# A nanobody against phosphopantetheine adenylyltransferase

The target was phosphopantetheine adenylyltransferase from *Pyrococcus abyssi*.

Target sequence: MMKFKKVVVGGTFDRLHLGHKALLRKAFEVGKIVYIGLTSDDMVKNKPYAEKILPYERRLKDLIEFLEVNNFRRYRIIKINNAIGFTTRIRSLEAIVVSEETYKGALLVNRAREEVGLRPLEIIVIPIIKSKLGDKISSSLIRAGLIDPFGNPIKRE

Starting nanobody, numbered sequentially along the chain: QLQLVESGGGLVQAGGSMRLSCAASRNILGEPMGWHRQAPGKQRELVAKIRYRRTDYADSVKGRFTISRDNTKNTVYLQMNSLKVEDTAVYYCAADVDDPEFDYWGQGTQVTVSS

Predicted complex (target, then binder):
């Protein structure tokens, strides 16, 4: 496996779950320093159940706690307002870690980097994490109250 | 940009205590913050660092100095107890990351420990 000095991963990181853990674990496996783009509230307003997305400051606090509990220590969190974020301002970035769902964002990042004369990032794709029942674990399902962060069904009222 | 402003320095007798403050211009939750010092004729050295709930200290200050943070005020503190003349230095607040693109420094505050 190739070792990168600086890698980037981005997301809303709302209602943290096993899929987020897998994404972050991969980033820390391949990168010496992991830059985490955390989406602003304006950036997420069109997502499913957007009114249930936690405010940026709460998502930031939850993300830091999640990183520290999992011993992910070599990180920097940067607020982003679009999919490109800071990736065109840091020449020394080497790779971007995405899921199958966010792969297209990596293509946008690389196009934007090339437009400003920067080398494209190596794109590392991880598979979508599924529950024991085979269902996708996603923040929108957690926001809907259908599953917990481990993908287990939540008892209905 | 992150701006850092130190305060709380001054003159103190050996054995005394002093608390330094570092006010940040924005939210520093999760930022790796630290205090460095530079005595006359010496190189700047790390004194203490904090990230979230993890702290680390130079051997020369362990047990005497405590770094802490108040998230509601975006402020980092250095509590200095049992001060020695050797602690005399300009103390700098910094965002202490191993990435020069994000190193931010305050202007420094003088601490003078008299015998």
């Amino acid at each position: 496996m190739m070792k990168f000095k600086k890698v980037v991963v981005g997301g809303t990181f709302d209602r943290l779950h096993l899929g987020h853990k897998a994404l972050l674990r991969k980033a820390f496996e391949v990168g010496k320093i992991v830059y985490i783009g955390l989406t602003s509230d304006d950036m997420v307003k069109n997502k499913p159940y957007a009114e249930k997305i936690l405010p940026y400051e709460r998502r930031l606090k939850d993300l830091i706690e999640f990183l520290e509990v999992n011993n992910f220590r070599r990180y920097r969190i940067i607020k982003i307002n679009n999919a490109i974020g800071f990736t065109t301002r840091i020449r020394s970035l080497e790779a971007i870690v995405v899921s199958e769902e966010t792969y297209k964002g990596a293509l946008l990042v690389n196009r934007a980097r090339e437009e400003v004369g920067l080398r494209p990032l190596e794109i590392i794709v991880i598979p979508i994490i599924k529950s024991k029942l085979g269902d996708k674990i996603s923040s929108s399902l957690i926001r809907a109250g259908l599953i917990d962060p481990f993908g287990n069904p939540i008892k209905r009222e | 940009q992150l701006q850092l402003v130190e305060s709380g320095g001054g003159l103190v007798q050996a054995g005394g205590s002093m608390r330094l403050s570092c006010a940040a211009s924005r939210n520093i939750l999760g930022e790796p913050m630290g205090w460095h010092r530079q005595a006359p004729g010496k190189q700047r050295e790390l004194v203490a660092k904090i990230r979230y709930r993890r702290t680390d200290y130079a051997d020369s200050v362990k047990g005497r100095f405590t770094i802490s943070r108040d998230n509601t005020k975006n402020t980092v503190y250095l509590q200095m107890n049992s001060l020695k003349v050797e602690d005399t230095a300009v103390y700098y607040c910094a965002a202490d990351v191993d990435d020069p693109e994000f190193d931010y420094w305050g202007q420094g505050t003088q601490v003078t420990v008299s015998s």

Nothing was measured: the structures were computed, and every statement about binding was inferred from them.

## CDR1 and CDR3 beside the target's isoleucines

The first mutant, G30->A/D98->I, was predicted to bind better than the starting design. In CDR1, G30 had only grazed target I64 and Y75, whereas alanine set its methyl group against target I64 and I77. In CDR3, D98 had lacked a steady partner, and isoleucine now rested on target I33. Binder F102 lost its contact with target I78. Both mutations plausibly helped by covering nonpolar surface, though their shares could not be separated. This mutant became the baseline.

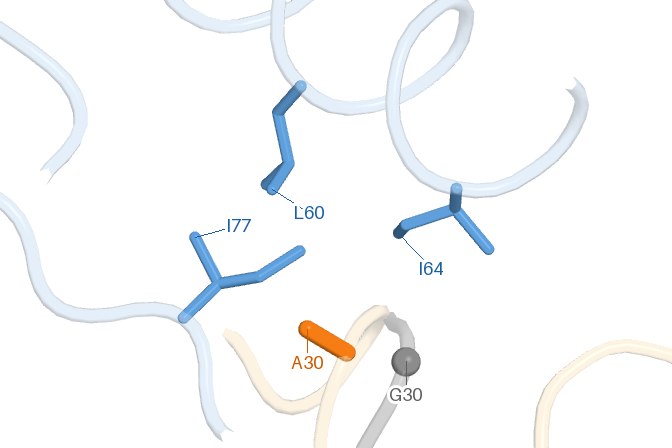
G30->A beside target L60, I64 and I77, with the old side chain in gray, the new one in orange and target residues in blue. Each close-up shows one of several predicted models, with close polar atoms joined by dashes; the text counts only contacts that most of the models share.

## The charged contacts of CDR2 and CDR3

R54->D/D99->V was a far poorer predicted binder than the baseline, which was kept. R54 in CDR2 had formed a salt bridge with target E68 while lying against the like-charged target R73. Binder D99 had paired with target K6, hydrogen-bonded to Y35 and touched I33. The mutant could not be placed reliably on the target, so its contacts were unknown. Reversing one charge and deleting the other probably cost both salt bridges.

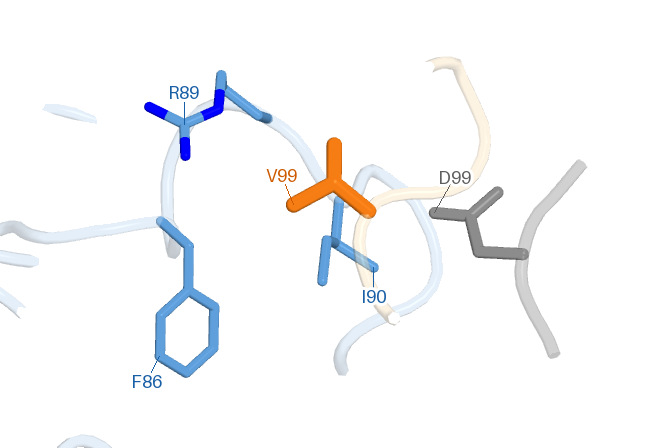
D99->V near target F86, R89 and I90, with the baseline overlaid on the mutant's pose.

The mutant I98->D/E101->W was expected to be a much weaker binder and was set aside. It gave up the packing of binder I98 on target I33, along with the carboxylate through which binder E101 had paired with target K6 and hydrogen-bonded to S92. No dependable pose emerged. Because the starting design had accommodated D98, suspicion fell more on the tryptophan, although it was not tested alone.

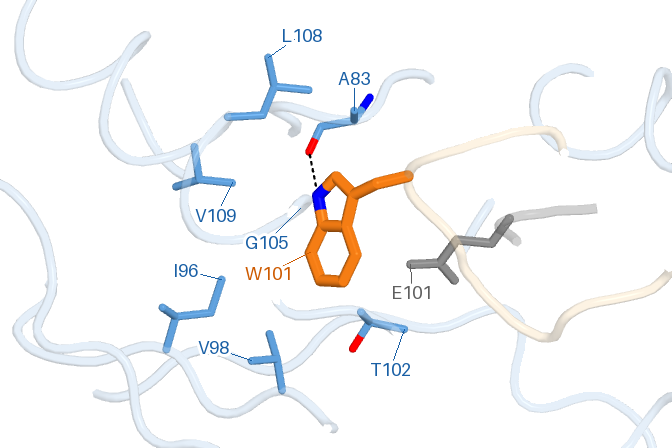
E101->W among target residues including I96, V98, L108 and V109, with the baseline overlaid on the mutant's pose.

With R54->Q/E101->Y, the nanobody was predicted to bind far worse, and the baseline stood. Glutamine and tyrosine can form hydrogen bonds, but neither carries the charge needed for a salt bridge to target E68 or K6. The loss of those pairings may explain why the binding mode became uncertain.

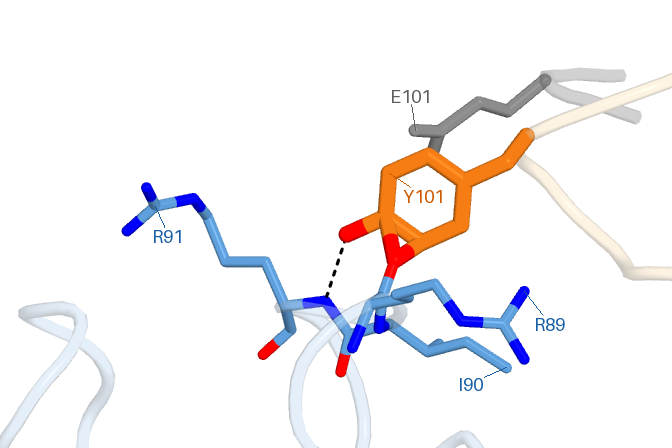
E101->Y near target R89, I90 and R91, with the baseline overlaid on the mutant's pose.

## In and around the CDR1 and CDR3 contacts

P32->E/M33->I/D103->N was a better predicted binder and became the baseline. None of these three binder positions held a steady contact with the target before or after mutation. Elsewhere, binder R51 gained a hydrogen bond to target Y75, and binder I98 came to rest on target R74. An indirect effect on loop shape was possible, but the contacts did not reveal which mutation mattered or why.

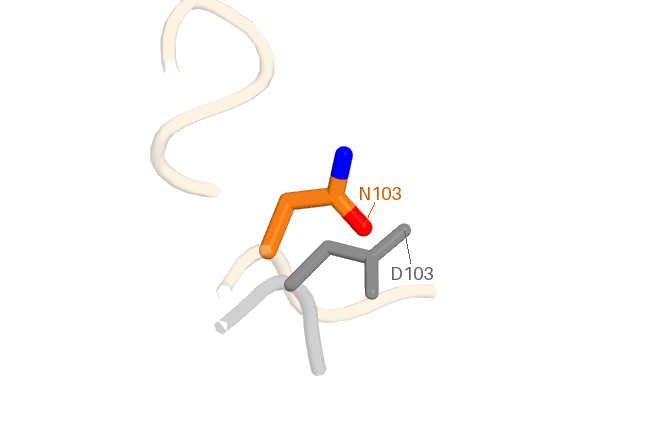
D103->N, with no target residue near enough to be drawn.

A30->V/D99->M was predicted to bind much worse than this new baseline and was dropped. Binder A30 had sat against target I77, while binder D99 had formed salt bridges with target K6 and R76, hydrogen-bonded to Y35 and touched I33. The mutant had no trustworthy pose. Methionine could not replace the charged interactions, and the branched valine may also have crowded a site that suited alanine.

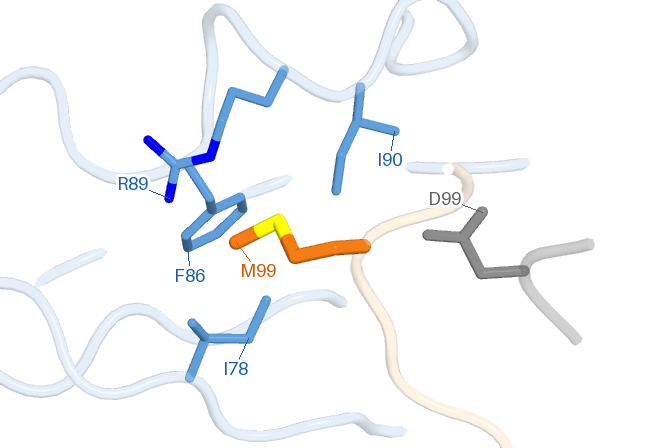
D99->M near target I78, F86, R89 and I90, with the baseline overlaid on the mutant's pose.

## The target helix and its neighboring strands

Y52->H/I98->W was expected to be a far stronger binder. Binder Y52 had lain against I64 and E65 on the target helix and hydrogen-bonded to E65. The smaller histidine kept that bond and packed against target I64 and E68. Where binder I98 had rested only on target R74, tryptophan spread across target I33, R74 and Y75. Its broad ring probably suited a surface made of nonpolar groups and the aliphatic stem of an arginine.

Nearby contacts also changed. Binder R53 gained a salt bridge to target E65, and binder F102 gained packing on target Y35. In exchange, binder L29 left target I64, binder R51 lost its recently gained hydrogen bond to target Y75, and binder D99 no longer paired with target K6. Neither mutation could be credited alone, and both passed into the baseline.

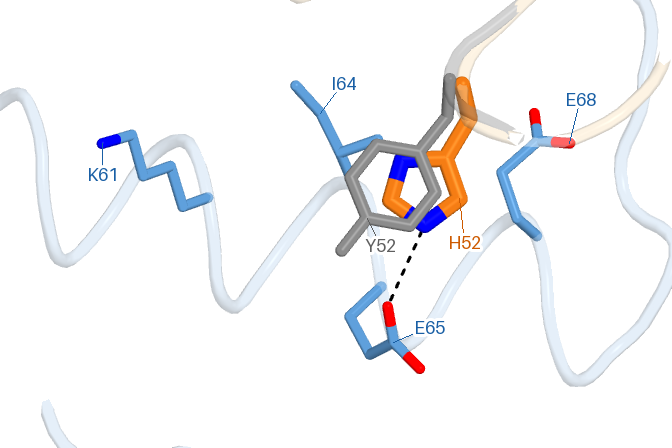
Y52->H beside target K61, I64, E65 and E68.

The triple mutant H52->R/R54->S/W98->D was a much poorer predicted binder and was not retained. It removed the histidine from the target helix, the salt bridge to target E68 and the ring that had covered target I33, R74 and Y75. With so much changed and no credible placement, the loss could not be assigned to one position.

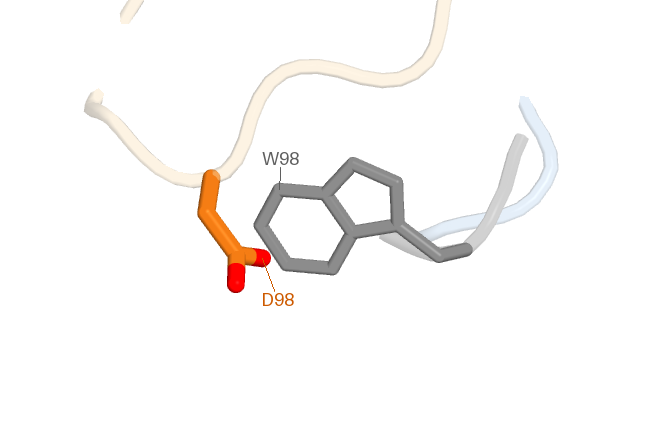
W98->D, with the baseline overlaid on the mutant's pose and no target residue near enough to be drawn.

H52->K/R54->K was predicted to bind far worse, leaving the baseline unchanged. Lysines might have seemed a good match for target E65 and E68, the partners of the original residues, yet no reliable pose was found. Positive charge alone was apparently insufficient. The flat shape and hydrogen-bonding geometry of histidine, arginine or both may have mattered.

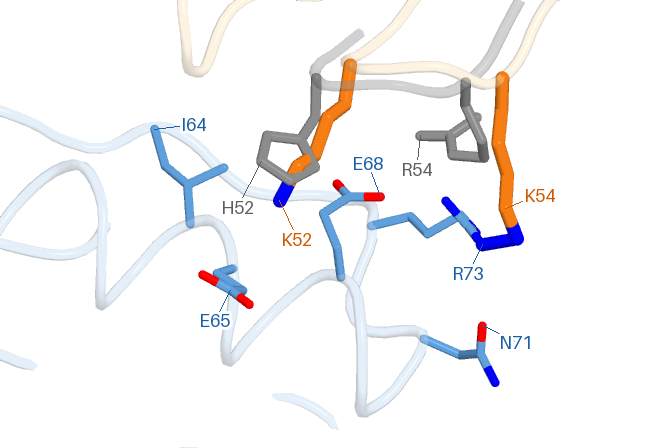
H52->K/R54->K beside target I64, E65, E68, N71 and R73.

## Around target Y75, R76 and the adjoining helix

R51->F/W98->Q/F102->Q was expected to be a far weaker binder and was discarded. Binder R51 had hydrogen-bonded to the backbone of target R73 and Y75 while leaning on Y75, and phenylalanine kept only the packing. Binder Q98 touched target I78 instead of the tryptophan's patch. Binder F102 had packed against target Y35 and I90 and made a backbone hydrogen bond to R76, whereas Q102 held no steady contact. The pose shifted, and new CDR1 contacts with target E57, L60 and I64 evidently did not compensate.

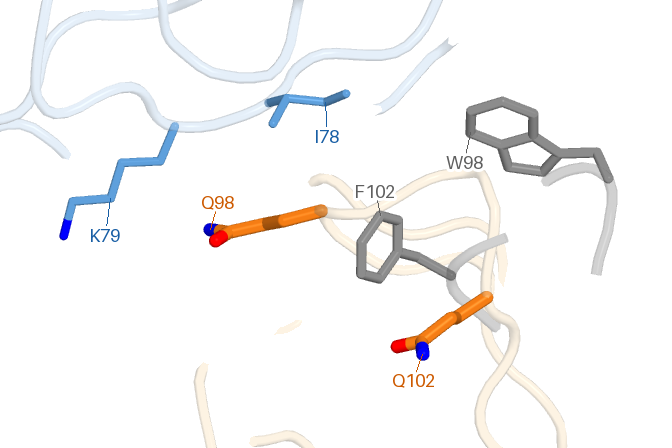
W98->Q/F102->Q near target I78 and K79, with the baseline overlaid on the mutant's pose.

The pair R54->Q/W98->E gave a far poorer predicted binder, so the baseline remained. Glutamine removed the charge facing target E68, and glutamate put a carboxylate where a large ring had covered target I33, R74 and Y75. Either could have been costly, but the modelled complex was too uncertain to tell.

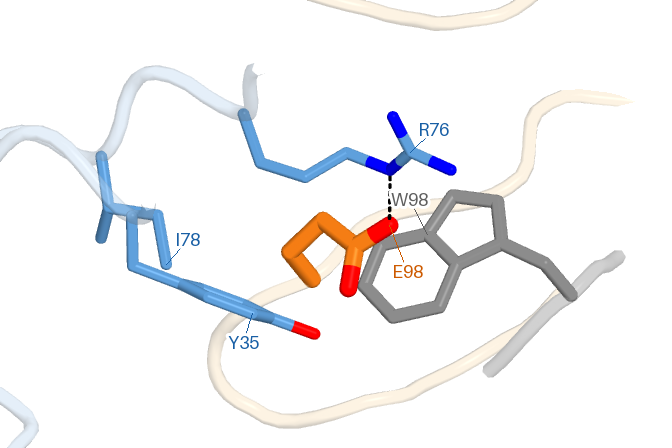
W98->E near target Y35, R76 and I78, with the baseline overlaid on the mutant's pose.

Carrying R53->H/F102->S, the nanobody was predicted to bind much worse, and neither mutation was kept. Binder H53 found no steady partner in place of the salt bridge to target E65. Binder S102 retained the backbone hydrogen bond to target R76 and added another bond to it, but no longer covered target Y35 and I90. Binder H52, D99 and E101 also lost their hydrogen bonds to target E65, Y35 and S92, respectively. The added bond and some new packing elsewhere seemed a poor trade for these losses.

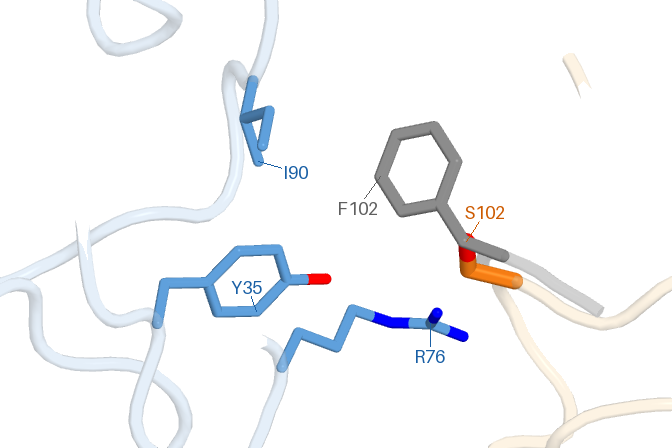
F102->S beside target Y35, R76 and I90.

R51->V/P100->M was expected to be a much weaker binder and did not replace the baseline. Its position on the target was unresolved. A valine side chain could not supply the arginine's hydrogen bonds to the backbone of target R73 and Y75. Binder P100 had only brushed target I33, although its rigid ring may have helped to shape CDR3.

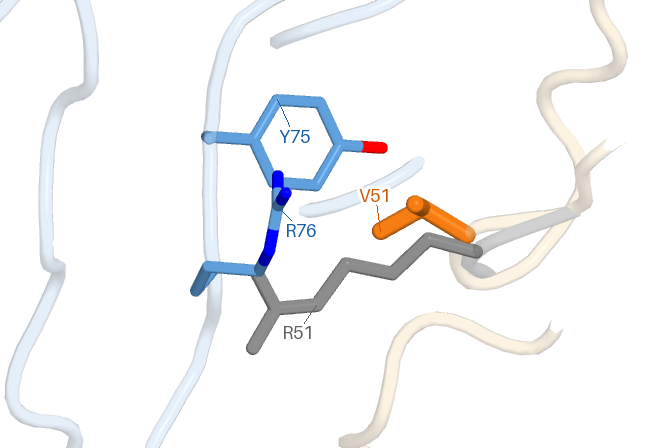
R51->V near target Y75 and R76, with the baseline overlaid on the mutant's pose.

R51->Y/D99->I was a far poorer predicted binder and was rejected. Tyrosine still lay against target Y75 and bonded to its backbone, but lacked the bond to the backbone of target R73. Binder I99 exchanged the aspartate's polar contacts with target Y35 and R76 for packing on I78, F86 and R89. In the shifted pose, binder H52 and R53 both lost their bonds to target E65. The new nonpolar contacts apparently did not offset the disrupted polar network.

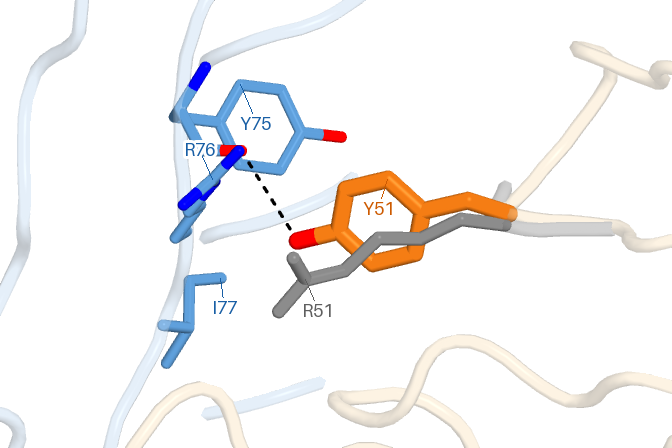
R51->Y near target Y75, R76 and I77, with the baseline overlaid on the mutant's pose.

## The interface as a whole

The best design was the baseline established by Y52->H/I98->W. Relative to the starting nanobody it carried G30->A/P32->E/M33->I/Y52->H/D98->W/D103->N, and it was predicted to bind far better, with a confidently modelled interface.

Final sequence: QLQLVESGGGLVQAGGSMRLSCAASRNILAEEIGWHRQAPGKQRELVAKIRHRRTDYADSVKGRFTISRDNTKNTVYLQMNSLKVEDTAVYYCAADVWDPEFNYWGQGTQVTVSS

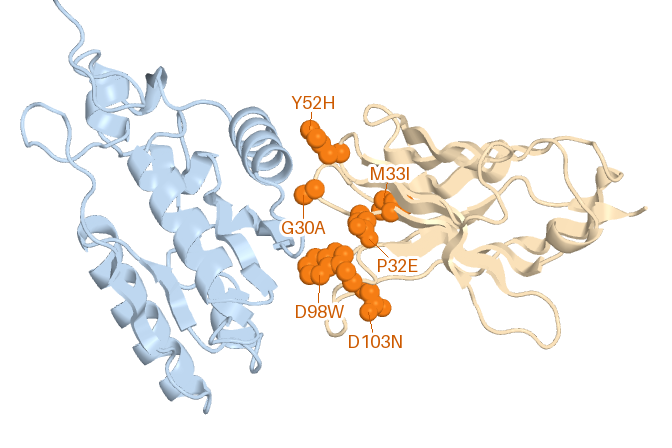
The whole final complex, with the target in pale blue, the binder in pale orange and side chains that differ from the start as orange spheres.

The predictions favored nonpolar packing from both CDR1 and CDR3. Binder L29 lay along target E57, L60 and K61, and the small A30 fitted against target I64 and I77. Large aromatic side chains suited CDR3, with W98 over target I33, R74 and Y75, and F102 over target Y35 and I90.

They also favored matched polar groups. In CDR2, R51 held the target backbone at R73 and Y75, while H52, R53 and R54 engaged the target's helical glutamates E65 and E68. CDR3 supplied the opposite charge, with D96 and D99 pairing with target R76, and E101 with target K6.

The changes to avoid were replacing the CDR2 arginines, putting hydrophobic or aromatic residues in place of binder D99 or E101, and trading the rings at binder positions 98 and 102 for smaller polar groups. Because every mutant combined mutations, these preferences reflected patterns across designs rather than the isolated effect of any one residue.